Fitting a nanobody to a helical face of an HPt domain

A mostly helical protein surface that mixes polar, charged and greasy side chains poses a chemical problem. A binder must cover the nonpolar patches while replacing the hydrogen bonds that polar groups lose when water is pushed aside. The target here is an HPt domain-containing protein from Bacteroidota, possibly a single domain of it, and the binder is a nanobody. Every structure and every verdict on binding below comes from computation, with no experimental measurement behind it.

Target sequence: MDSKKLFDLANLSEMLGGDKNAIYQMVKIFLQATPESMNELNICYKKNDLNGVSKLAHKLKSSIDIFCVNDIKQDIRRLENNTRDNINIDELPDLVQKINTILTLAIEQVKAEKEVLNKEFLQNENAQKV

Starting nanobody: QVQLVESGGGLVQAGGSLRLSCAASGFTVSTTDAWWYRQAPGKEREWVAAILPDDDDTWYADSVKGRFTISRDNAKNTVYLQMNSLKPEDTAVYYCNVMVRGRGGWPDNYWGQGTQVTVSA

In silico complex, binder last:
Amino acid sequence: MDSKKLFDLANLSEMLGGDKNAIYQMVKIFLQATPESMNELNICYKKNDLNGVSKLAHKLKSSIDIFCVNDIKQDIRRLENNTRDNINIDELPDLVQKINTILTLAIEQVKAEKEVLNKEFLQNENAQKV
Amino acid sequence: QVQLVESGGGLVQAGGSLRLSCAASGFTVSTTDAWWYRQAPGKEREWVAAILPDDDDTWYADSVKGRFTISRDNAKNTVYLQMNSLKPEDTAVYYCNVMVRGRGGWPDNYWGQGTQVTVSA
């Protein structure tokens, strides 16, 4: 990666004791669940379903924290709180846009990291078999 | 109405170059995120590059970094993907995508029709 890394596996690695297979499984779960939750949030937003947006923001907050997507930690909390409490609604378009942009980039970076982890796993399997 | 039209695809030998264009109408590219994706036969669509509203804020997939350059020309309302040192594995349909705020401020995704790039060995 040439410029900026939007995620960090250090917390996840510490939680899992450096177990690379466990980290790989958690990365797979993140990549499966996170795009779906983001899409559902966008659908709720288009319907002006503020309670739905708040619930999905709450769910995404966990993934953002665990994968250290720090650029949007405050934004996801602001989105959750403001939609729950029906305040500062004029800020929602900017919040939703930023969250979509940064999370999409982070997801793509995590996909690339999954492939690095997958190659390392396959190489270890081949060495054990030889 | 928002429209995106990709062009510039074609057949090229490995090591060659192409420049893709994404001509936009119905909105201004200078204030939006613009993205390039590609999809090879039998594979999932993959992200290639992004350019954010800040002129120098560009992002690239590892597989194309150093070979591809995303840019925009605000006067022509067009986003470009300059593809150099092309490889057979770059063969795909390339799509541009933007997220534009619709009425009421809702972000909507818009996709072009795609342009085919074929890189022969």
């Amino acid at each position: 990666m040439d410029s900026k890394k939007l995620f960090d596996l250090a917390n996840l690695s510490e939680m899992l004791g450096g177990d690379k297979n466990a980290i790989y499984q958690m990365v797979k779960i993140f990549l499966q669940a996170t795009p779906e939750s983001m899409n559902e949030l966008n659908i709720c937003y288009k319907k002006n379903d503020l309670n739905g947006v708040s619930k999905l923001a709450h769910k995404l907050k966990s993934s953002i924290d665990i994968f250290c997507v720090n650029d949007i930690k405050q934004d996801i909390r602001r989105l959750e709180n403001n939609t729950r409490d029906n305040i500062n609604i004029d800020e929602l378009p900017d919040l939703v846009q930023k969250i979509n942009t940064i999370l999409t980039l982070a997801i793509e970076q995590v996909k690339a990291e999954k492939e690095v982890l997958n190659k390392e796993f396959l190489q270890n399997e081949n060495a054990q078999k030889v | 109405q928002v429209q995106l039209v990709e062009s510039g695809g074609g057949l090229v030998q490995a090591g060659g170059s192409l420049r893709l264009s994404c001509a936009a109408s119905g909105f201004t590219v200078s204030t939006t995120d613009a993205w390039w994706y590609r999809q090879a036969p039998g594979k999932e669509r993959e992200w290639v590059a992004a350019i954010l509203p800040d002129d120098d804020d560009t992002w690239y997939a590892d597989s194309v970094k150093g070979r591809f350059t995303i840019s925009r020309d605000n006067a022509k309302n067009t986003v470009y993907l300059q593809m150099n040192s092309l490889k057979p594995e770059d063969t795909a349909v390339y799509y541009c995508n933007v997220m534009v705020r619709g009425r009421g401020g809702w972000p909507d995704n818009y996709w072009g029709q795609g342009t085919q790039v074929t890189v022969s060995a």

Residues are numbered sequentially along each chain, not by an antibody scheme. Each round alters the best design so far and is compared with it.

Round 1 changes Gly105 to Ala and Asp108 to Ser in the binder's CDR3 loop. The glycine grazes target Tyr45 and Pro93, and the aspartate forms a salt bridge with target Lys46. The variant ranks far lower, with no reliable binding pose. Lost charge or a crowded loop could be responsible.

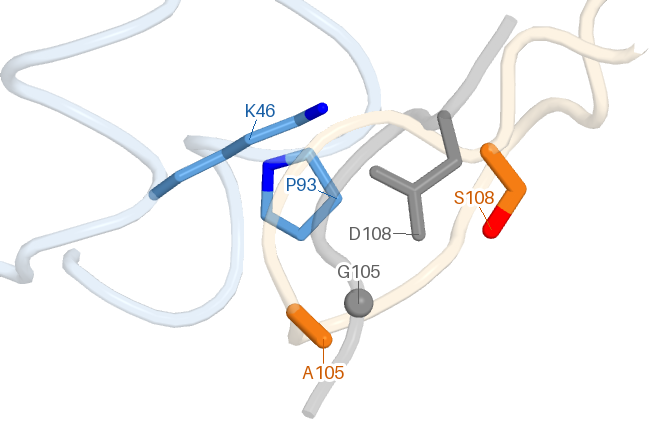
Gly105 to Ala and Asp108 to Ser, overlaid on the earlier pose near target Lys46 and Pro93, with old side chains gray, new ones orange and target residues blue. Throughout, dashed lines are the polar contacts of just the one model drawn; a bond that most other predictions lack is treated as absent in the text.

Round 2 changes Trp59 to Lys in CDR2, where the ring rests against target Lys4, Leu6 and Leu105. This underperforms badly in silico, and its placement on the target becomes uncertain. A thin, charged chain is probably a poor cover for two leucines, especially beside another lysine.

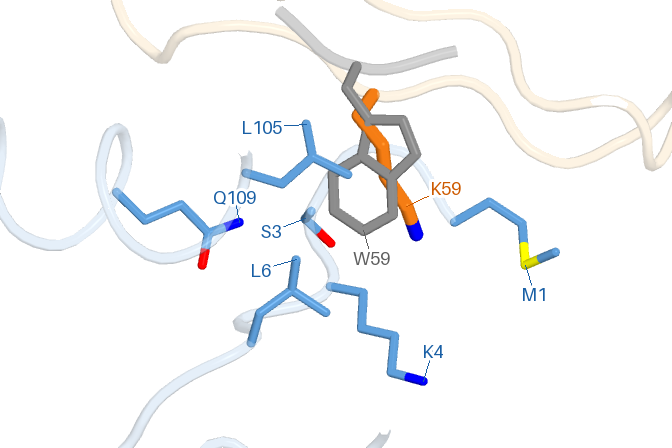
Trp59 to Lys, with target Lys4, Leu6 and Leu105 among the residues drawn.

Round 3 changes Asp33 to Asn in CDR1. The aspartate touches target Thr101 and hydrogen-bonds to it. The design ranks far lower and has no dependable pose. Since the two side chains are nearly the same shape, the charged carboxylate, a stronger hydrogen-bond acceptor, may be what matters.

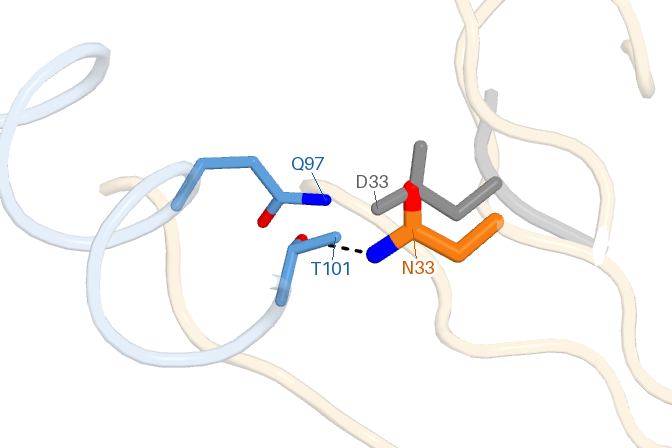
Asp33 to Asn, with target Gln97 and Thr101.

Round 4 changes Met99 to Gln in CDR3, where methionine lies against target Gln97 and Asn100. The ranking is essentially unchanged, and methionine stays. Glutamine only brushes target Thr101, and binder Arg101 stops touching target Pro93, suggesting that these contacts are not decisive here.

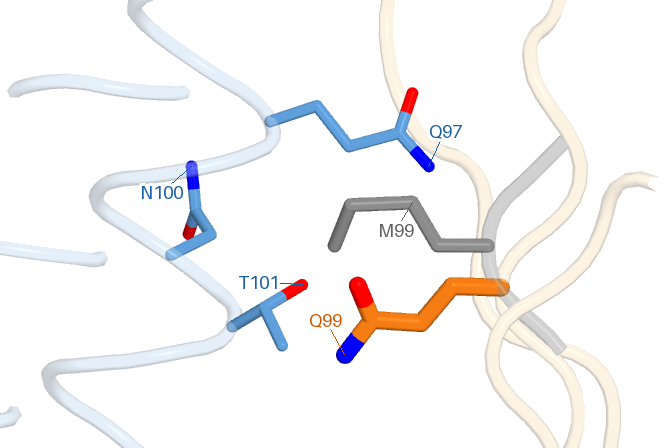
Met99 to Gln, with target Gln97, Asn100 and Thr101.

Round 5 changes Leu52 to Gln, Pro107 to Asp and Asp108 to Gln. The old residues contact target Thr101, the Tyr45 and Val96 pair, and Lys46, respectively. The trio ranks much lower, without a convincing complex. Two nonpolar contacts and a salt bridge are disturbed together, so the blame cannot be divided.

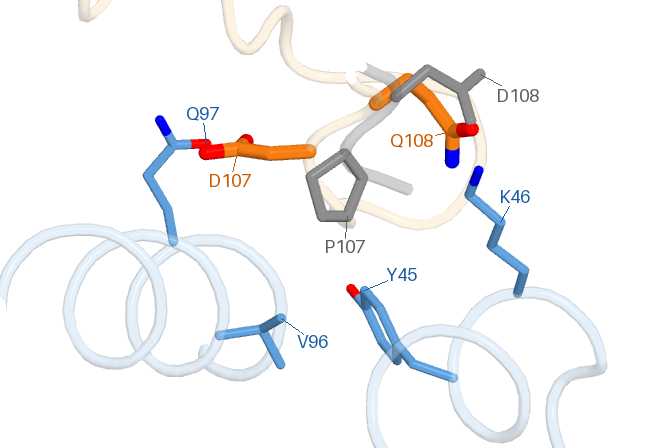
Pro107 to Asp and Asp108 to Gln, overlaid on the earlier pose near target Tyr45, Lys46, Val96 and Gln97.

Round 6 changes only Asp108 to Gln, again at the salt bridge to target Lys46. It underperforms in silico. The neutral amide hardly reaches the lysine, and binder Arg101 loses its contact with target Pro93. A negative charge appears useful at position 108.

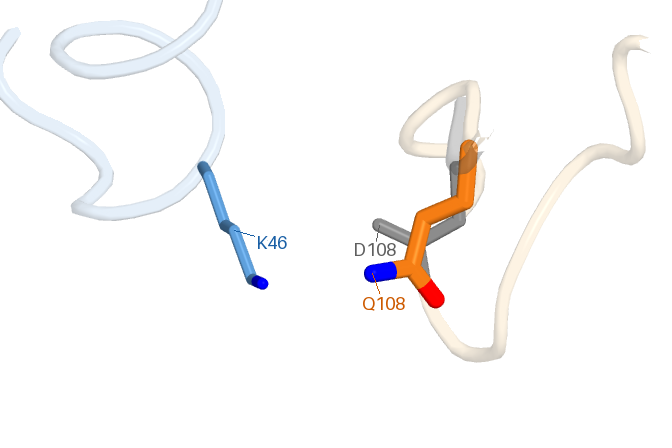
Asp108 to Gln, with target Lys46.

Round 7 changes Asp54 to Ser in CDR2 and Pro107 to Leu in CDR3. The aspartate has no lasting target contact, while the proline sits against target Tyr45 and Val96. The pair ranks higher, and both changes are carried forward. Ser54 also stays clear of the target, but Leu107 lies against target Gln97 and Asn100. Its longer side chain and freer backbone may fit this helix better, although neither change is tested alone.

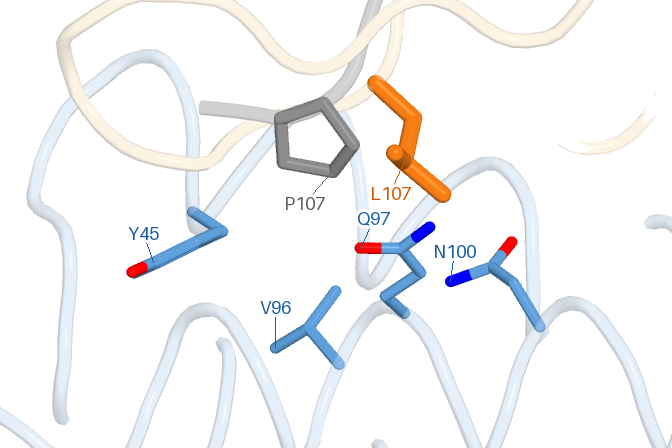
Pro107 to Leu, with target Tyr45, Val96, Gln97 and Asn100.

Round 8 changes Asp33 to Gly and Gly105 to Asp. The first position hydrogen-bonds to target Thr101, and the second skims Tyr45 and Pro93. The result ranks far lower, with no trustworthy pose. Losing the carboxylate at 33 could be enough, given round 3.

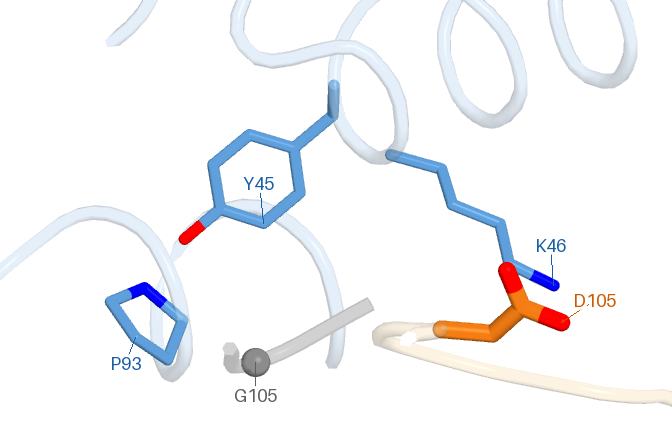
Gly105 to Asp, overlaid on the earlier pose near target Tyr45, Lys46 and Pro93.

Round 9 changes Asp33 to Asn and Leu107 back to Pro, affecting the bond to target Thr101 and the contacts with Gln97 and Asn100. It underperforms heavily in silico, and no clear complex emerges. The starting design docks with proline, so asparagine is the likelier cause.

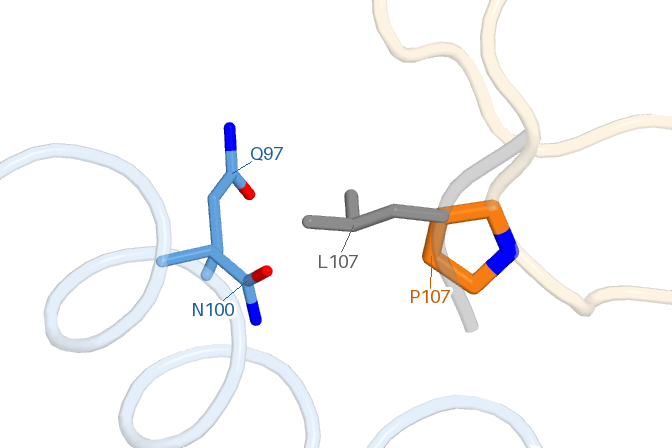
Leu107 to Pro, overlaid on the earlier pose near target Gln97 and Asn100.

Round 10 changes Ala50 to Ile, Gly104 to Ala and Leu107 to Tyr. Ala50 just reaches target Leu105, Gly104 grazes Tyr45, and Leu107 meets Gln97 and Asn100. This combination ranks far lower, its pose unresolved. All three changes add bulk, so crowding is plausible.

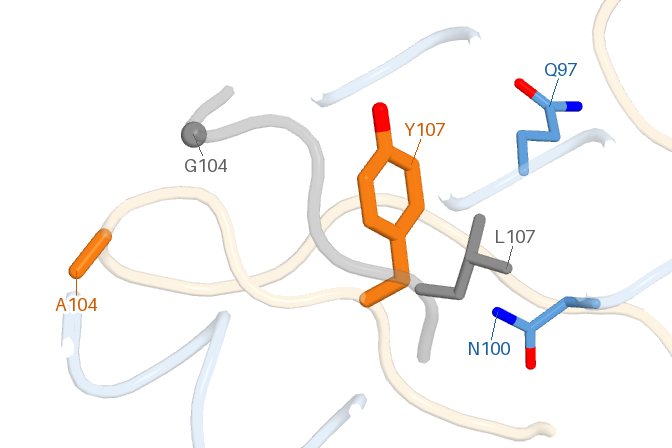
Leu107 to Tyr and Gly104 to Ala, overlaid on the earlier pose near target Gln97 and Asn100.

Round 11 changes Met99 to Phe, where methionine now rests on target Asn100. The variant ranks lower. The ring makes only a glancing contact with target Gln97, perhaps because a rigid side chain settles less easily into this version of the loop.

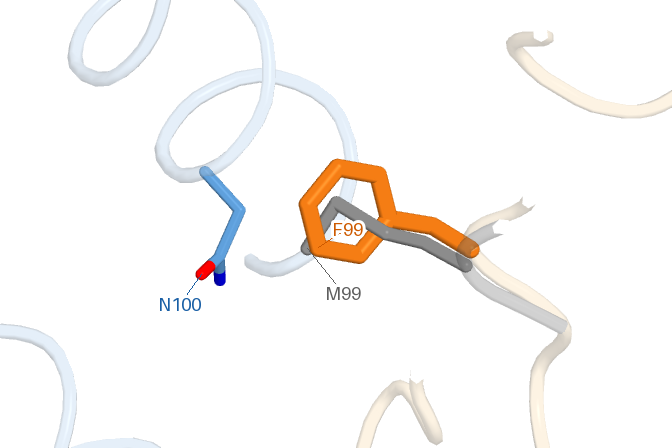
Met99 to Phe, with target Asn100.

Round 12 changes Gly102 to Gln at a CDR3 position with no consistent target contact. It outperforms the best design so far in silico and is kept. Glutamine makes no consistent contact either, so the contacts do not explain the gain. It might restrain the loop in a useful shape.

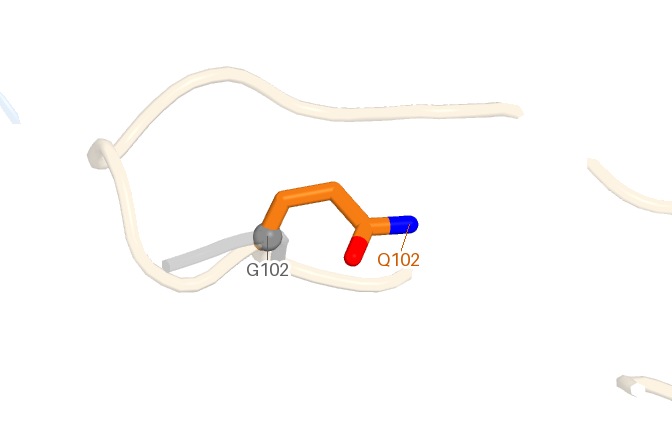
Gly102 to Gln, with no target residue near enough to draw.

Round 13 changes Leu52 to Tyr and Gly105 to Met. The leucine presses on target Thr101, and the glycine lightly touches Tyr45 and Pro93. The design ranks much lower and cannot be placed reliably. Either larger side chain may lack room.

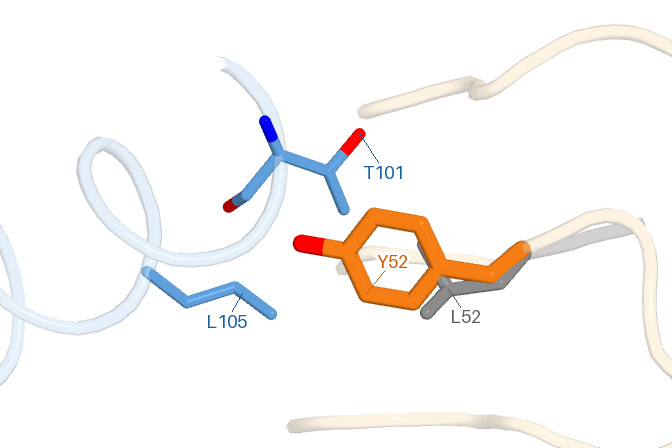
Leu52 to Tyr, overlaid on the earlier pose near target Thr101 and Leu105.

Round 14 changes Trp59 to Glu, Gly105 to Val and Trp106 to Glu. Trp59 covers target Lys4, Leu6 and Leu105, Gly105 skims Tyr45 and Pro93, and Trp106 leans on Tyr45 and Lys46. The variant ranks far lower, with no credible pose. Although each acid could pair with a target lysine, that probably cannot replace two broad rings, and valine may also strain the loop.

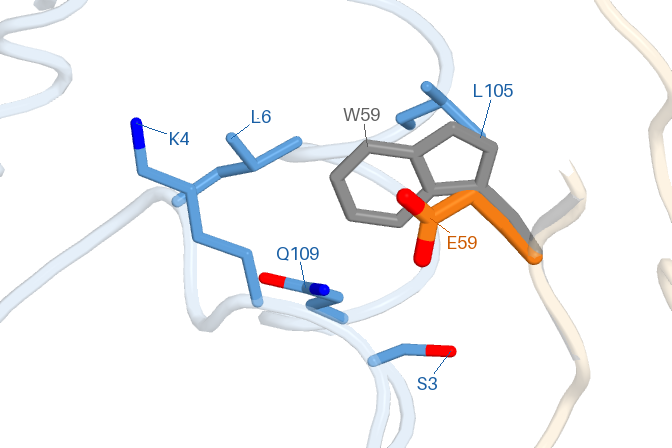
Trp59 to Glu, overlaid on the earlier pose near target Ser3, Lys4, Leu6, Leu105 and Gln109.

Round 15 changes Thr31 to Asp and Trp35 to Ser. The threonine brushes target Gln97, while the tryptophan covers Thr104 and Leu105. This underperforms severely in silico, leaving the pose in doubt. A gap left by the ring is a likely cause, though the new charge could contribute.

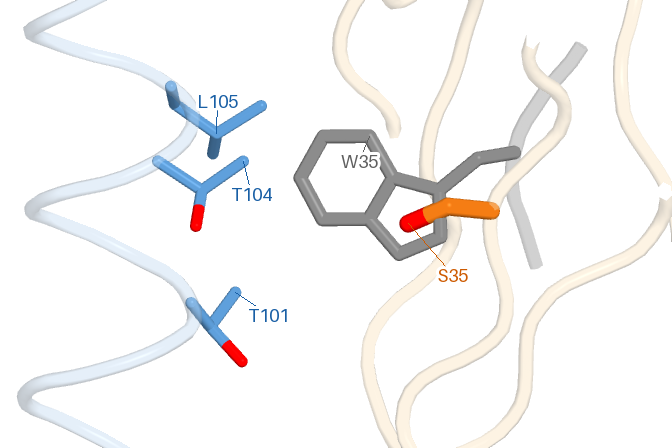
Trp35 to Ser, with target Thr101, Thr104 and Leu105.

Round 16 changes Met99 to Phe, Asp108 to Glu and Asn109 to Gln. Met99 now only grazes target Asn100 and Thr101, Asp108 pairs with Lys46, and Asn109 has no lasting contact. The set ranks higher and is kept. Phe99 rests on target Asn100, Glu108 preserves the salt bridge, and Gln109 stays off the target. Binder Arg101 gains a hydrogen bond to the target Pro93 backbone, while binder Leu107 gains a backbone hydrogen bond to Asn42 and contact with Val96. Phe99 ranked lower in round 11, so its value may depend on its neighbours, including Gln102. No single change can be credited.

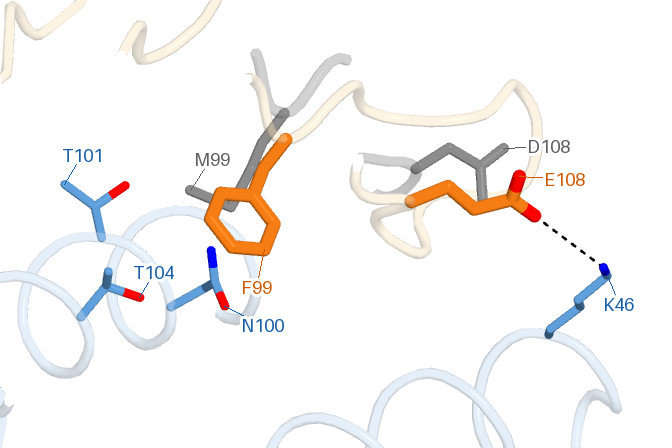
Met99 to Phe and Asp108 to Glu, with target Lys46, Asn100, Thr101 and Thr104.

This design is the overall best, carrying Ser54, Phe99, Gln102, Leu107, Glu108 and Gln109. It ranks far higher than the start, and its interface is predicted with confidence.

Final nanobody: QVQLVESGGGLVQAGGSLRLSCAASGFTVSTTDAWWYRQAPGKEREWVAAILPSDDDTWYADSVKGRFTISRDNAKNTVYLQMNSLKPEDTAVYYCNVFVRQRGGWLEQYWGQGTQVTVSA

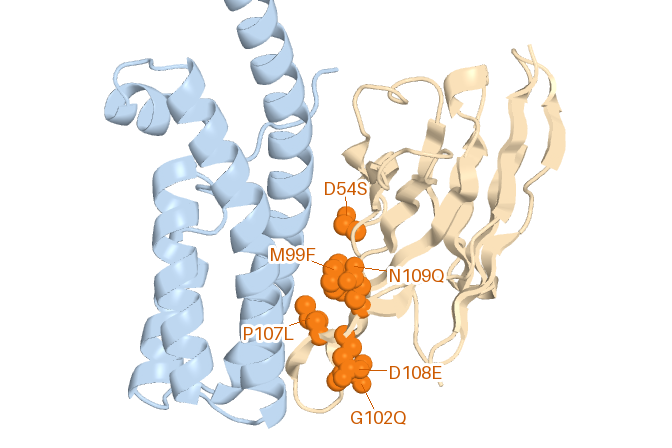
The final complex, with the target pale blue, the binder pale orange and side chains that differ from the start as orange spheres.

Against this target, the predictions favor broad aromatic cover: binder Trp59 over target Lys4, Leu6 and Leu105, Trp35 over Thr104 and Leu105, and Trp106 against Tyr45 and Lys46. Only Trp59 is probed alone. They also favor aspartate at binder position 33 for target Thr101, with Leu52 alongside, and an acid at 108 for target Lys46. Binder Arg101, never varied, supplies a modelled salt bridge to target Asp94.

Leucine at binder position 107 appears to suit target Val96 and Asn100, glutamine at 102 helps without a steady contact, and the choice at 99 depends on context. The predictions argue against neutralizing the acids at 33 and 108 or trading the interface tryptophans for polar residues. Adding bulk at Gly104 or Gly105 also looks risky, though it is only ever tried alongside other changes.